A glutamate on an exposed helix, right beside a tryptophan, is the landmark of this site on a DUF6455 domain-containing protein from Roseobacteraceae. The binder is a nanobody, numbered sequentially along its chain. All structures and binding effects here come from a computer model's assessment of the interface, with nothing measured.

Target: MQRMLGDPARHFFMTRGVARVMGLNLGAAMACGTLDPHHYEEMVTRCRGCALVEACEEWLSARVEVSAAPPPGCCNAATLSRLKAGR

Starting nanobody: EVQLVESGGGVVQPGGSLRLSCAASGFTISRVFMYWYRQAAGIERELIATITPSGRTAYVDSVKGRFTISRDNSENTMYLQMNSLRAEDTGLYYCARLKSLYSTEYYWGQGTLVTVSS

Co-folded model of the target and the binder:
């Protein structure tokens, strides 16, 4: 049986949290066109399917400075890295 | 200086079990995120499991339910219990930690070879 998708609200905040720790504002990226809103929805959905949720949440809680990369194993690593490089 | 030494690899039949060890020195394993990676021939190293400072564990889907990460803080050693092994689990297994929480660079062990073959 495939793993059920995680809670939408939890992963909405996790996705934005990882981006914010990397110094990215996903809202601004959508406003300026570097992130399509459909791809943003896909990012949240990928995060909802993530196998590493508890590790990601602890990684986020430990952060006080900007990170060069998302947590190891992040399902959105490719998208987040593209957005960080495009800035 | 930071050192990580993996051991416990070997040859097993499909369905078998192995327990890998990662002995750490130069730091306290319970204060950092620790990771297990594996590398099959011709493939990049892939993350398979992590244990957090608070002791939370997480696994990628391909190993979830079959592999269990743990640690013994008094021995400063992390473990990977691998059950129900499959041919696709064959590879070189590494323990790792990031050099800092802000870095993309890791400290790696030398790896221990796991071969699952009939």
């Amino acid at each position: 049986m495939q793993r059920m998708l995680g809670d939408p609200a939890r992963h909405f905040f996790m996705t934005r949290g990882v981006a914010r720790v990397m110094g990215l504002n996903l809202g601004a990226a959508m406003a300026c066109g570097t992130l399509d809103p459909h791809h943003y929805e896909e990012m949240v959905t990928r995060c909802r399917g993530c196998a590493l949720v508890e590790a990601c949440e602890e990684w986020l809680s430990a952060r006080v400075e900007v990170s060069a990369a998302p947590p190891p194993g992040c399902c959105n690593a490719a998208t987040l890295s593209r957005l960080k490089a495009g800035r | 200086e930071v050192q990580l030494v993996e051991s416990g690899g070997g040859v097993v039949q499909p369905g078998g079990s192995l327990r890998l060890s990662c002995a750490a020195s130069g730091f306290t394993i319970s204060r950092v995120f620790m990771y297990w990676y594996r590398q099959a021939a011709g493939i990049e190293r892939e993350l398979i499991a992590t244990i957090t400072p608070s002791g939370r564990t997480a696994y990628v889907d391909s190993v979830k339910g079959r592999f269990t990460i743990s640690r013994d803080n008094s021995e400063n050693t992390m473990y990977l219990q691998m059950n129900s092994l499959r041919a696709e689990d064959t590879g070189l297994y590494y323990c790792a930690r990031l050099k800092s929480l802000y870095s993309t660079e890791y400290y790696w062990g030398q790896g221990t070879l796991v071969t699952v073959s009939s």

That glutamate, target Glu58, takes hydrogen bonds from Thr52 and Ser54 in the nanobody's CDR2, while Phe33 in CDR1 rests against it and target Trp59. Binder Tyr35, Leu47 and Leu98 gather around target Pro72, and CDR3 follows the target from Ala62 to Ala68. Each step changes the parent, meaning the best nanobody so far.

Step 1, Ala58Glu/Leu101Pro/Tyr106Phe, is predicted to strengthen binding and becomes the parent. In CDR2, Ala58 only leans on target Leu52. The glutamate also reaches target Glu54 and hydrogen bonds to the backbone of Val53, Glu54 and Ala55. These begin a helix, where free backbone NH groups suit a carboxylate, which may offset the repulsion from Glu54. In CDR3, Pro101 gives up the leucine's contact with target Ala62, and Phe106 settles onto Pro72, which the tyrosine only grazes. No single change can be given the credit.

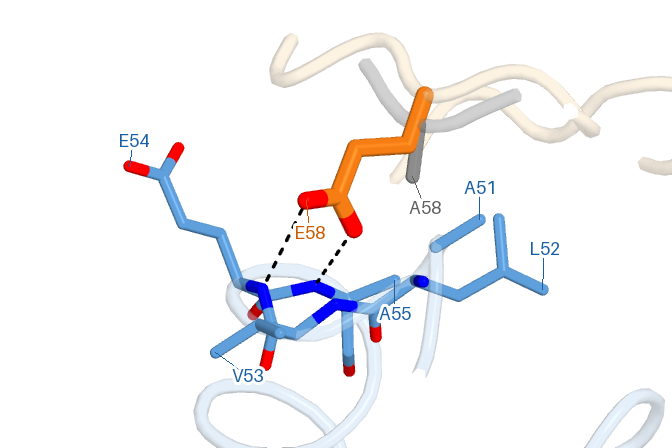
Ala58Glu beside target Ala51 to Ala55, with the old side chain gray, the new one orange and target residues blue. Only one of the repeated predictions is pictured each time, with dashes for its possible hydrogen bonds; the text goes by what most predictions agree on, which may be fewer bonds.

Step 2, Thr52Val/Leu98Ile/Pro101Glu, comes out far behind in the prediction, with no reliable placement of the nanobody. Valine lacks the hydroxyl that Thr52 offers target Glu58, isoleucine reshapes a contact with target Pro72, and Glu101 adds charge where proline scarcely meets the target. Any of these could contribute.

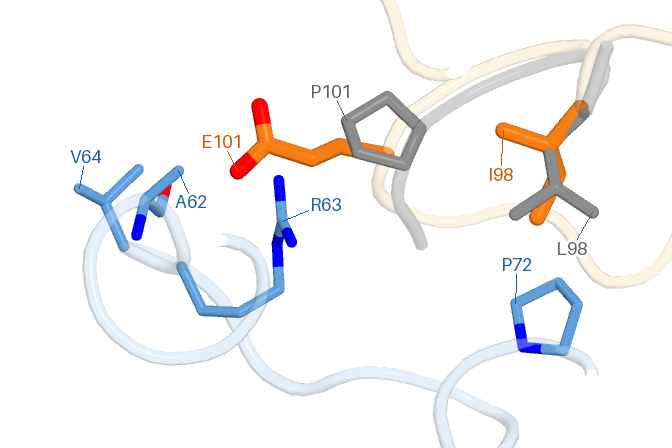
Pro101Glu and Leu98Ile overlaid on the parent's pose, near target Ala62, Arg63, Val64 and Pro72.

In step 3, Tyr35His/Leu98Lys/Tyr102Lys is predicted to be very harmful. The model cannot settle on a complex, so the clues lie in the parent. There, binder Tyr35 and Leu98 cover target Pro72, while Tyr102 lies along target Arg63, Glu65 and Ser67. More polar neighbors may suit the proline poorly, and the lysines may be repelled by Arg63.

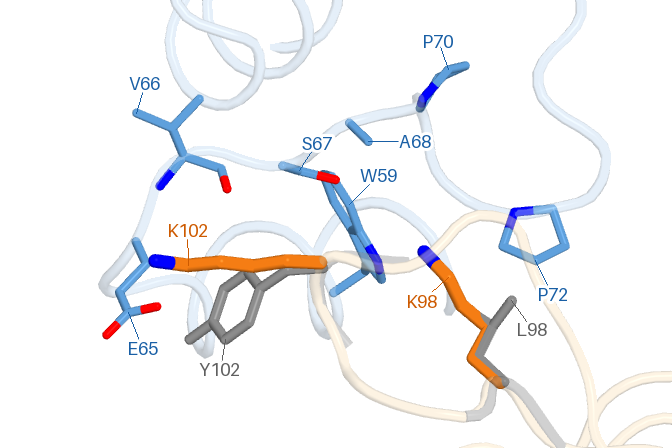
Tyr102Lys and Leu98Lys overlaid on the parent's pose, with target Trp59, Glu65 to Ala68, Pro70 and Pro72.

Step 4, Tyr102His alone, is predicted to be harmless but no gain, so the parent stays. The histidine trades target Arg63 and Glu65 for Val21 and Trp59, and its backbone hydrogen bonds to Ser67. The tyrosine's particular contacts seem replaceable.

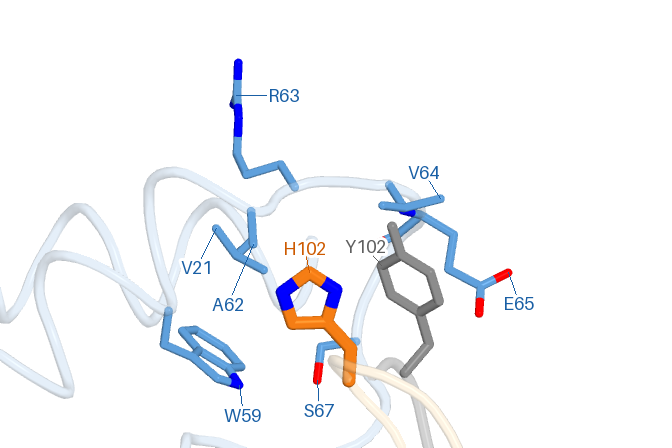
Tyr102His among target Val21, Trp59, Arg63, Glu65 and Ser67.

With step 5, Leu98Glu/Lys99Pro/Thr104Tyr, the design comes out ahead in the prediction, and all three CDR3 changes carry forward. Binder position 98 leaves target Pro72 for a salt bridge with Arg63. Tyr104 sits on target Ala68 as the threonine does. Position 99 makes no lasting contact either way, though proline may stiffen the loop. The new charge pair is a plausible, unisolated source of the gain, which comes even though Phe33 loses target Ala55 and Tyr102 loses target Arg63 and Val64.

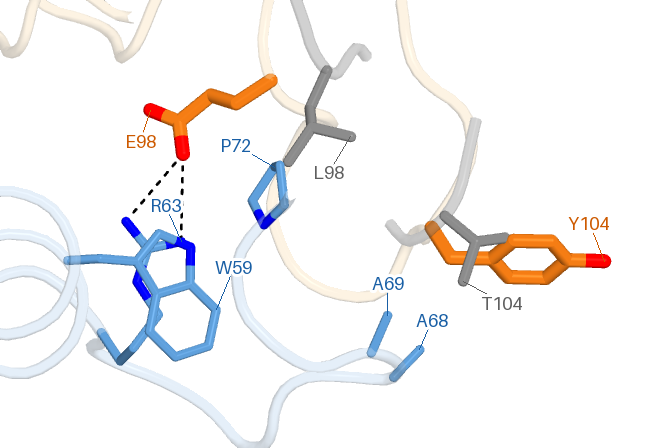
Thr104Tyr and Leu98Glu with target Trp59, Arg63, Ala68, Ala69 and Pro72.

Step 6, Glu58Leu/Tyr59Val/Tyr102Lys, is predicted to weaken binding greatly and yields no dependable complex. Leucine cannot accept the hydrogen bonds that binder Glu58 takes from the target helix, a likely cost. Binder Tyr59 only brushes target Ala51 and Leu52, and Tyr102 bonds to target Glu65, but replacing them may matter too.

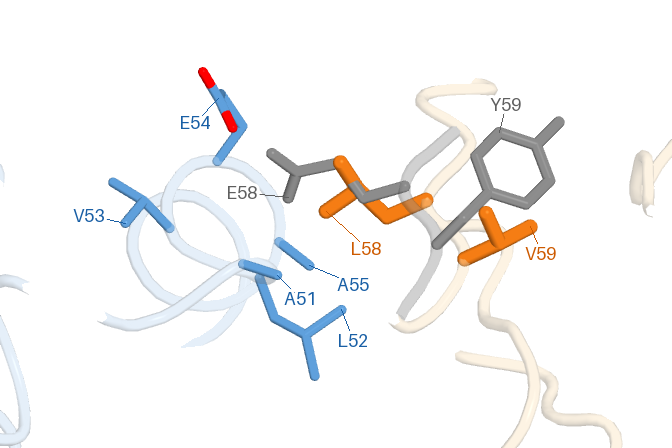
Glu58Leu and Tyr59Val beside target Ala51 to Ala55.

Step 7, Thr50Ala/Arg56Thr/Tyr102Gly, comes out level in the prediction and is not kept. Binder Thr50 has little contact to lose, but Arg56 gives up salt bridges to target Glu54 and Glu58. Those pairs may be worth little, as is common on solvated surfaces. Gly102 still reaches target Glu65 through its own backbone.

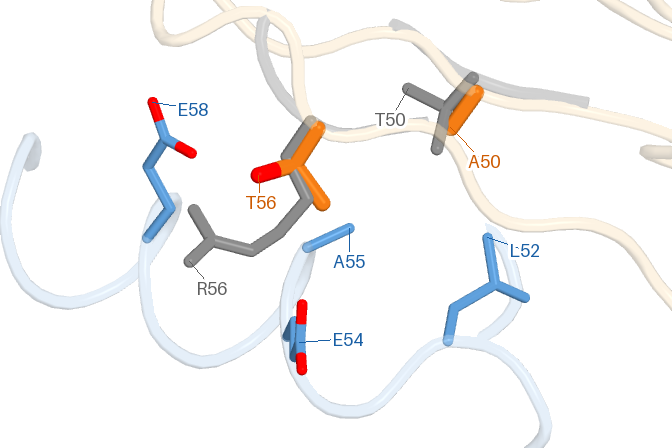
Arg56Thr and Thr50Ala with target Leu52, Glu54, Ala55 and Glu58.

In step 8, Glu58Ala/Glu98Pro/Tyr104Lys falls far behind in the prediction, leaving the docking uncertain. Two binder carboxylates go at once, one from the start of the target helix and one from target Arg63, while lysine replaces the ring on target Ala68. The starting design docks with Ala58, so that reversal is probably not the whole story.

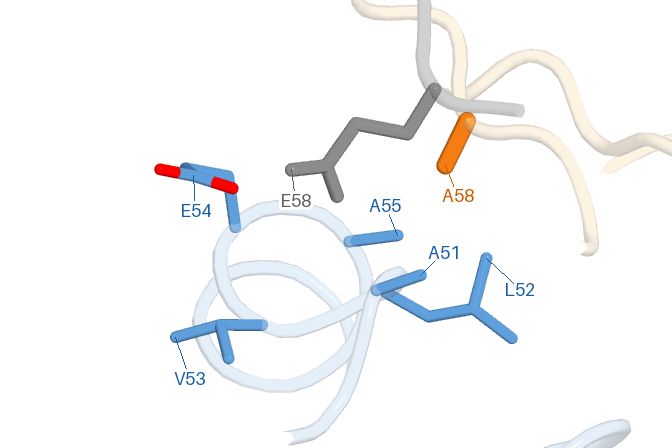
Glu58Ala beside target Ala51 to Ala55.

Step 9 is the single change Thr52Arg, predicted to be very harmful. The parent's threonine fits against target Ala55 and Glu58 and hydrogen bonds to the latter. Arginine could in principle pair with that glutamate, yet no convincing complex emerges, perhaps because there is too little room.

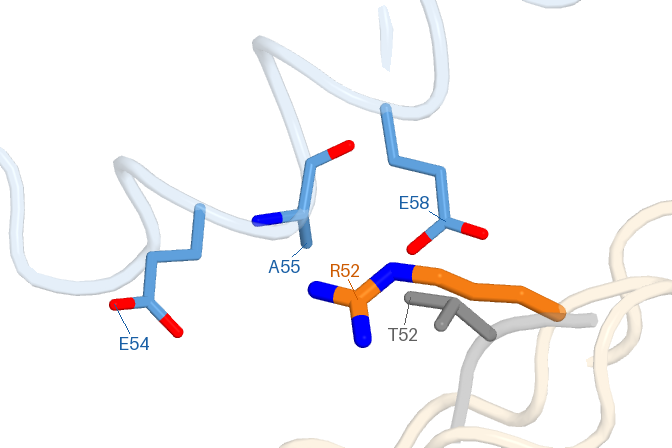
Thr52Arg with target Glu54, Ala55 and Glu58.

Step 10, Thr52Asn, is predicted to weaken binding sharply, again without a trustworthy placement. Asparagine is fairly small and can donate a hydrogen bond, so polarity alone appears insufficient. Threonine's branched shape and the position of its hydroxyl against target Glu58 probably both count.

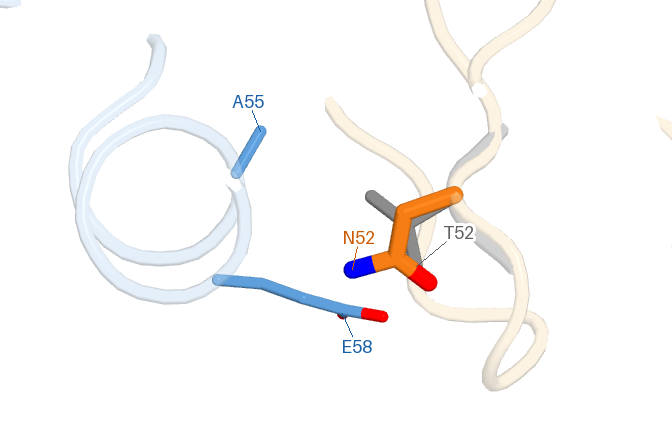
Thr52Asn overlaid on the parent's pose, next to target Ala55 and Glu58.

Step 11 repeats Tyr102His on the current parent, and the predicted effect is neutral. Either ring lies against target Glu65 and hydrogen bonds to it, which fits the tie. Tyrosine stays.

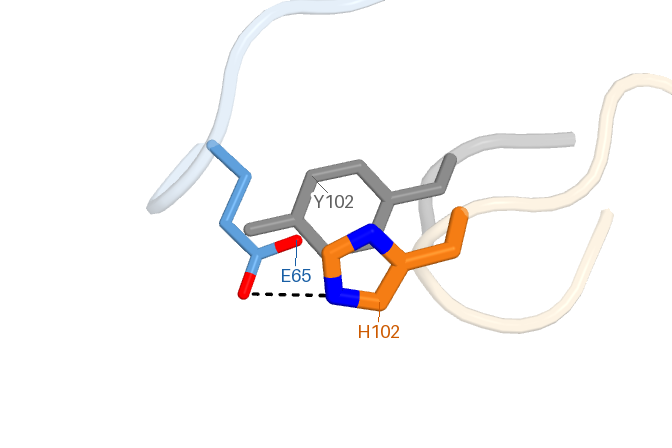
Tyr102His beside target Glu65.

For step 12, Phe33Lys/Arg56Val/Tyr102Arg, the prediction is much weaker binding, with no settled complex. Other replacements at binder positions 56 and 102 are tolerated, so suspicion falls on Phe33, whose flat ring covers target Glu58 and Trp59 in a way lysine is unlikely to copy. The valine and arginine are not cleared, however.

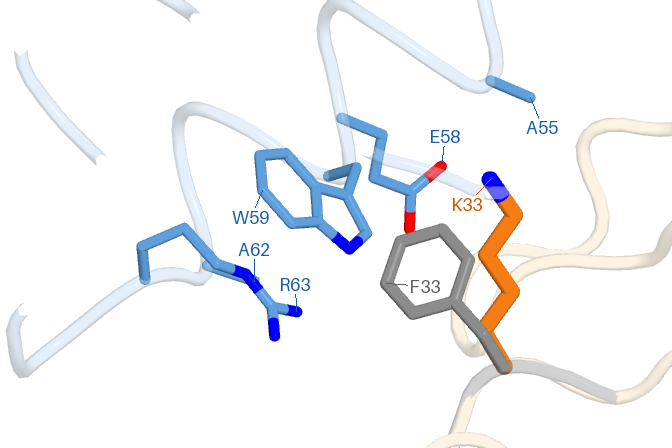
Phe33Lys overlaid on the parent's pose, with target Ala55, Glu58, Trp59, Ala62 and Arg63.

Step 13, Glu58Asp/Pro99Lys/Tyr102Thr, comes out behind in the prediction. Aspartate keeps the bonds to the backbone of target Glu54 and Ala55, and Lys99 makes no lasting contact. Thr102 loses the hydrogen bond to target Glu65, and binder Tyr104 slides from target Ala68 to Ala69. A looser CDR3 is one possible reading, but the contacts do not single out a cause.

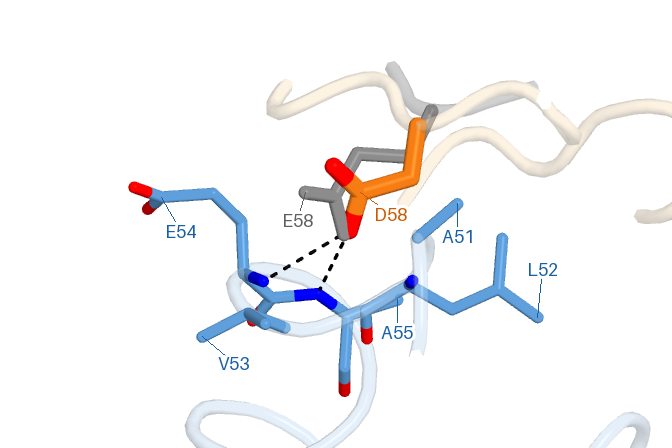
Glu58Asp beside target Ala51 to Ala55.

Step 14, Phe33Val/Arg56Thr/Glu58Ser, is predicted to be very harmful, and the nanobody cannot be placed with confidence. Arg56Thr is part of the neutral step 7, which points toward the other two changes. Valine offers target Trp59 less surface than a ring, and serine is probably too short to reach the target helix's backbone.

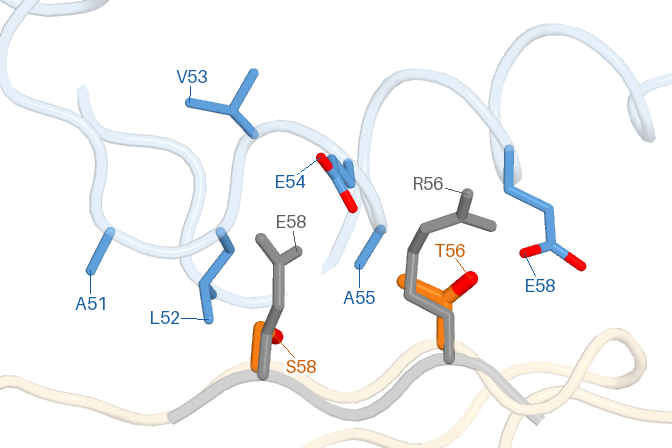
Glu58Ser and Arg56Thr overlaid on the parent's pose, with target Ala51 to Ala55 and Glu58.

In step 15, Ser103Asp is predicted to make no real difference and is not carried forward. Neither side chain at this CDR3 position holds a contact with the target, so the added charge presumably faces solvent.

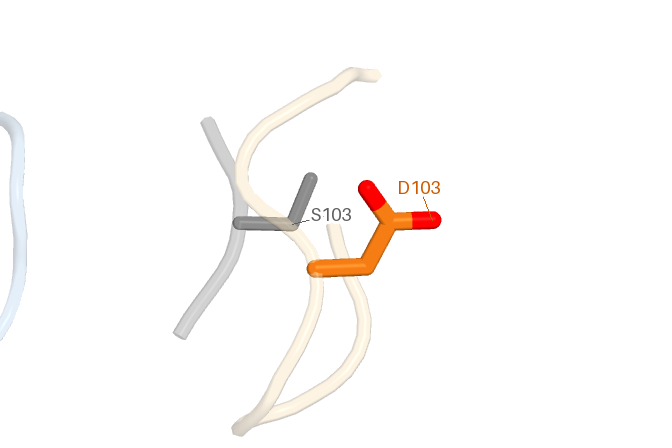
Ser103Asp, with no target residue near enough to draw.

Step 16, Phe106Leu, is predicted to be helpful and is kept. Leucine rests on target Pro72 just as phenylalanine does, and the differences appear elsewhere. Binder Pro101 now meets target Glu65 and forms a backbone-to-backbone hydrogen bond with Ala68, while framework Leu47 gains target Leu52. Tyr102 stops packing against Glu65 but keeps its hydrogen bond. The smaller side chain may let the nanobody seat more snugly.

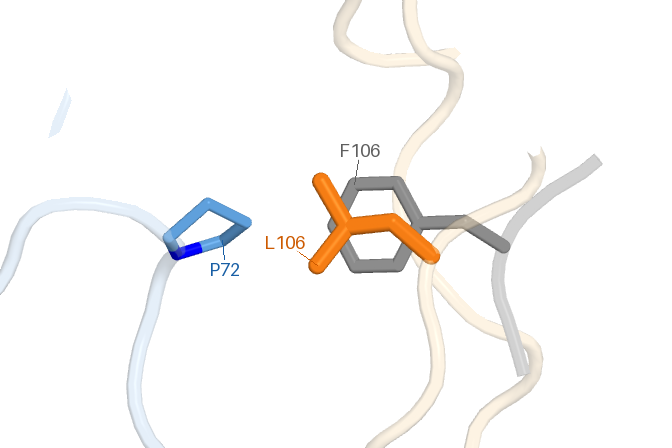
Phe106Leu against target Pro72.

This design is the best overall and comes out far ahead of the start in the prediction, with a confidently modelled interface. It carries Ala58Glu/Leu98Glu/Lys99Pro/Leu101Pro/Thr104Tyr/Tyr106Leu.

Final nanobody: EVQLVESGGGVVQPGGSLRLSCAASGFTISRVFMYWYRQAAGIERELIATITPSGRTEYVDSVKGRFTISRDNSENTMYLQMNSLRAEDTGLYYCAREPSPYSYELYWGQGTLVTVSS

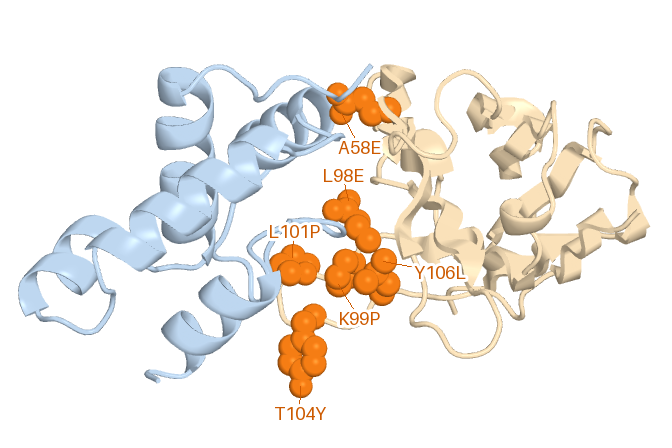
The whole final complex, with the target pale blue, the binder pale orange and side chains that differ from the start as orange spheres.

Against the target helix, the predictions favor a binder with threonine at 52, joined by Ser54 in bonding to target Glu58. They also appear to favor an aromatic ring at 33 over target Trp59, a glutamate at binder 58 to cap the helix, and another at 98 facing target Arg63, though these inferences rest on combined changes. Target Pro72 is met by Tyr35, Leu47 and a hydrophobic residue at 106, where leucine is preferred to phenylalanine. Prolines at 99 and 101 accompany gains and may help shape CDR3.

Binder positions 56, 102 and 103 look more forgiving, although every combination with lysine or arginine at 102 fares badly. Above all, the predictions argue against replacing Thr52, even with another hydrogen bond donor, and against combinations that strip the ring from 33 or the carboxylate from binder 58.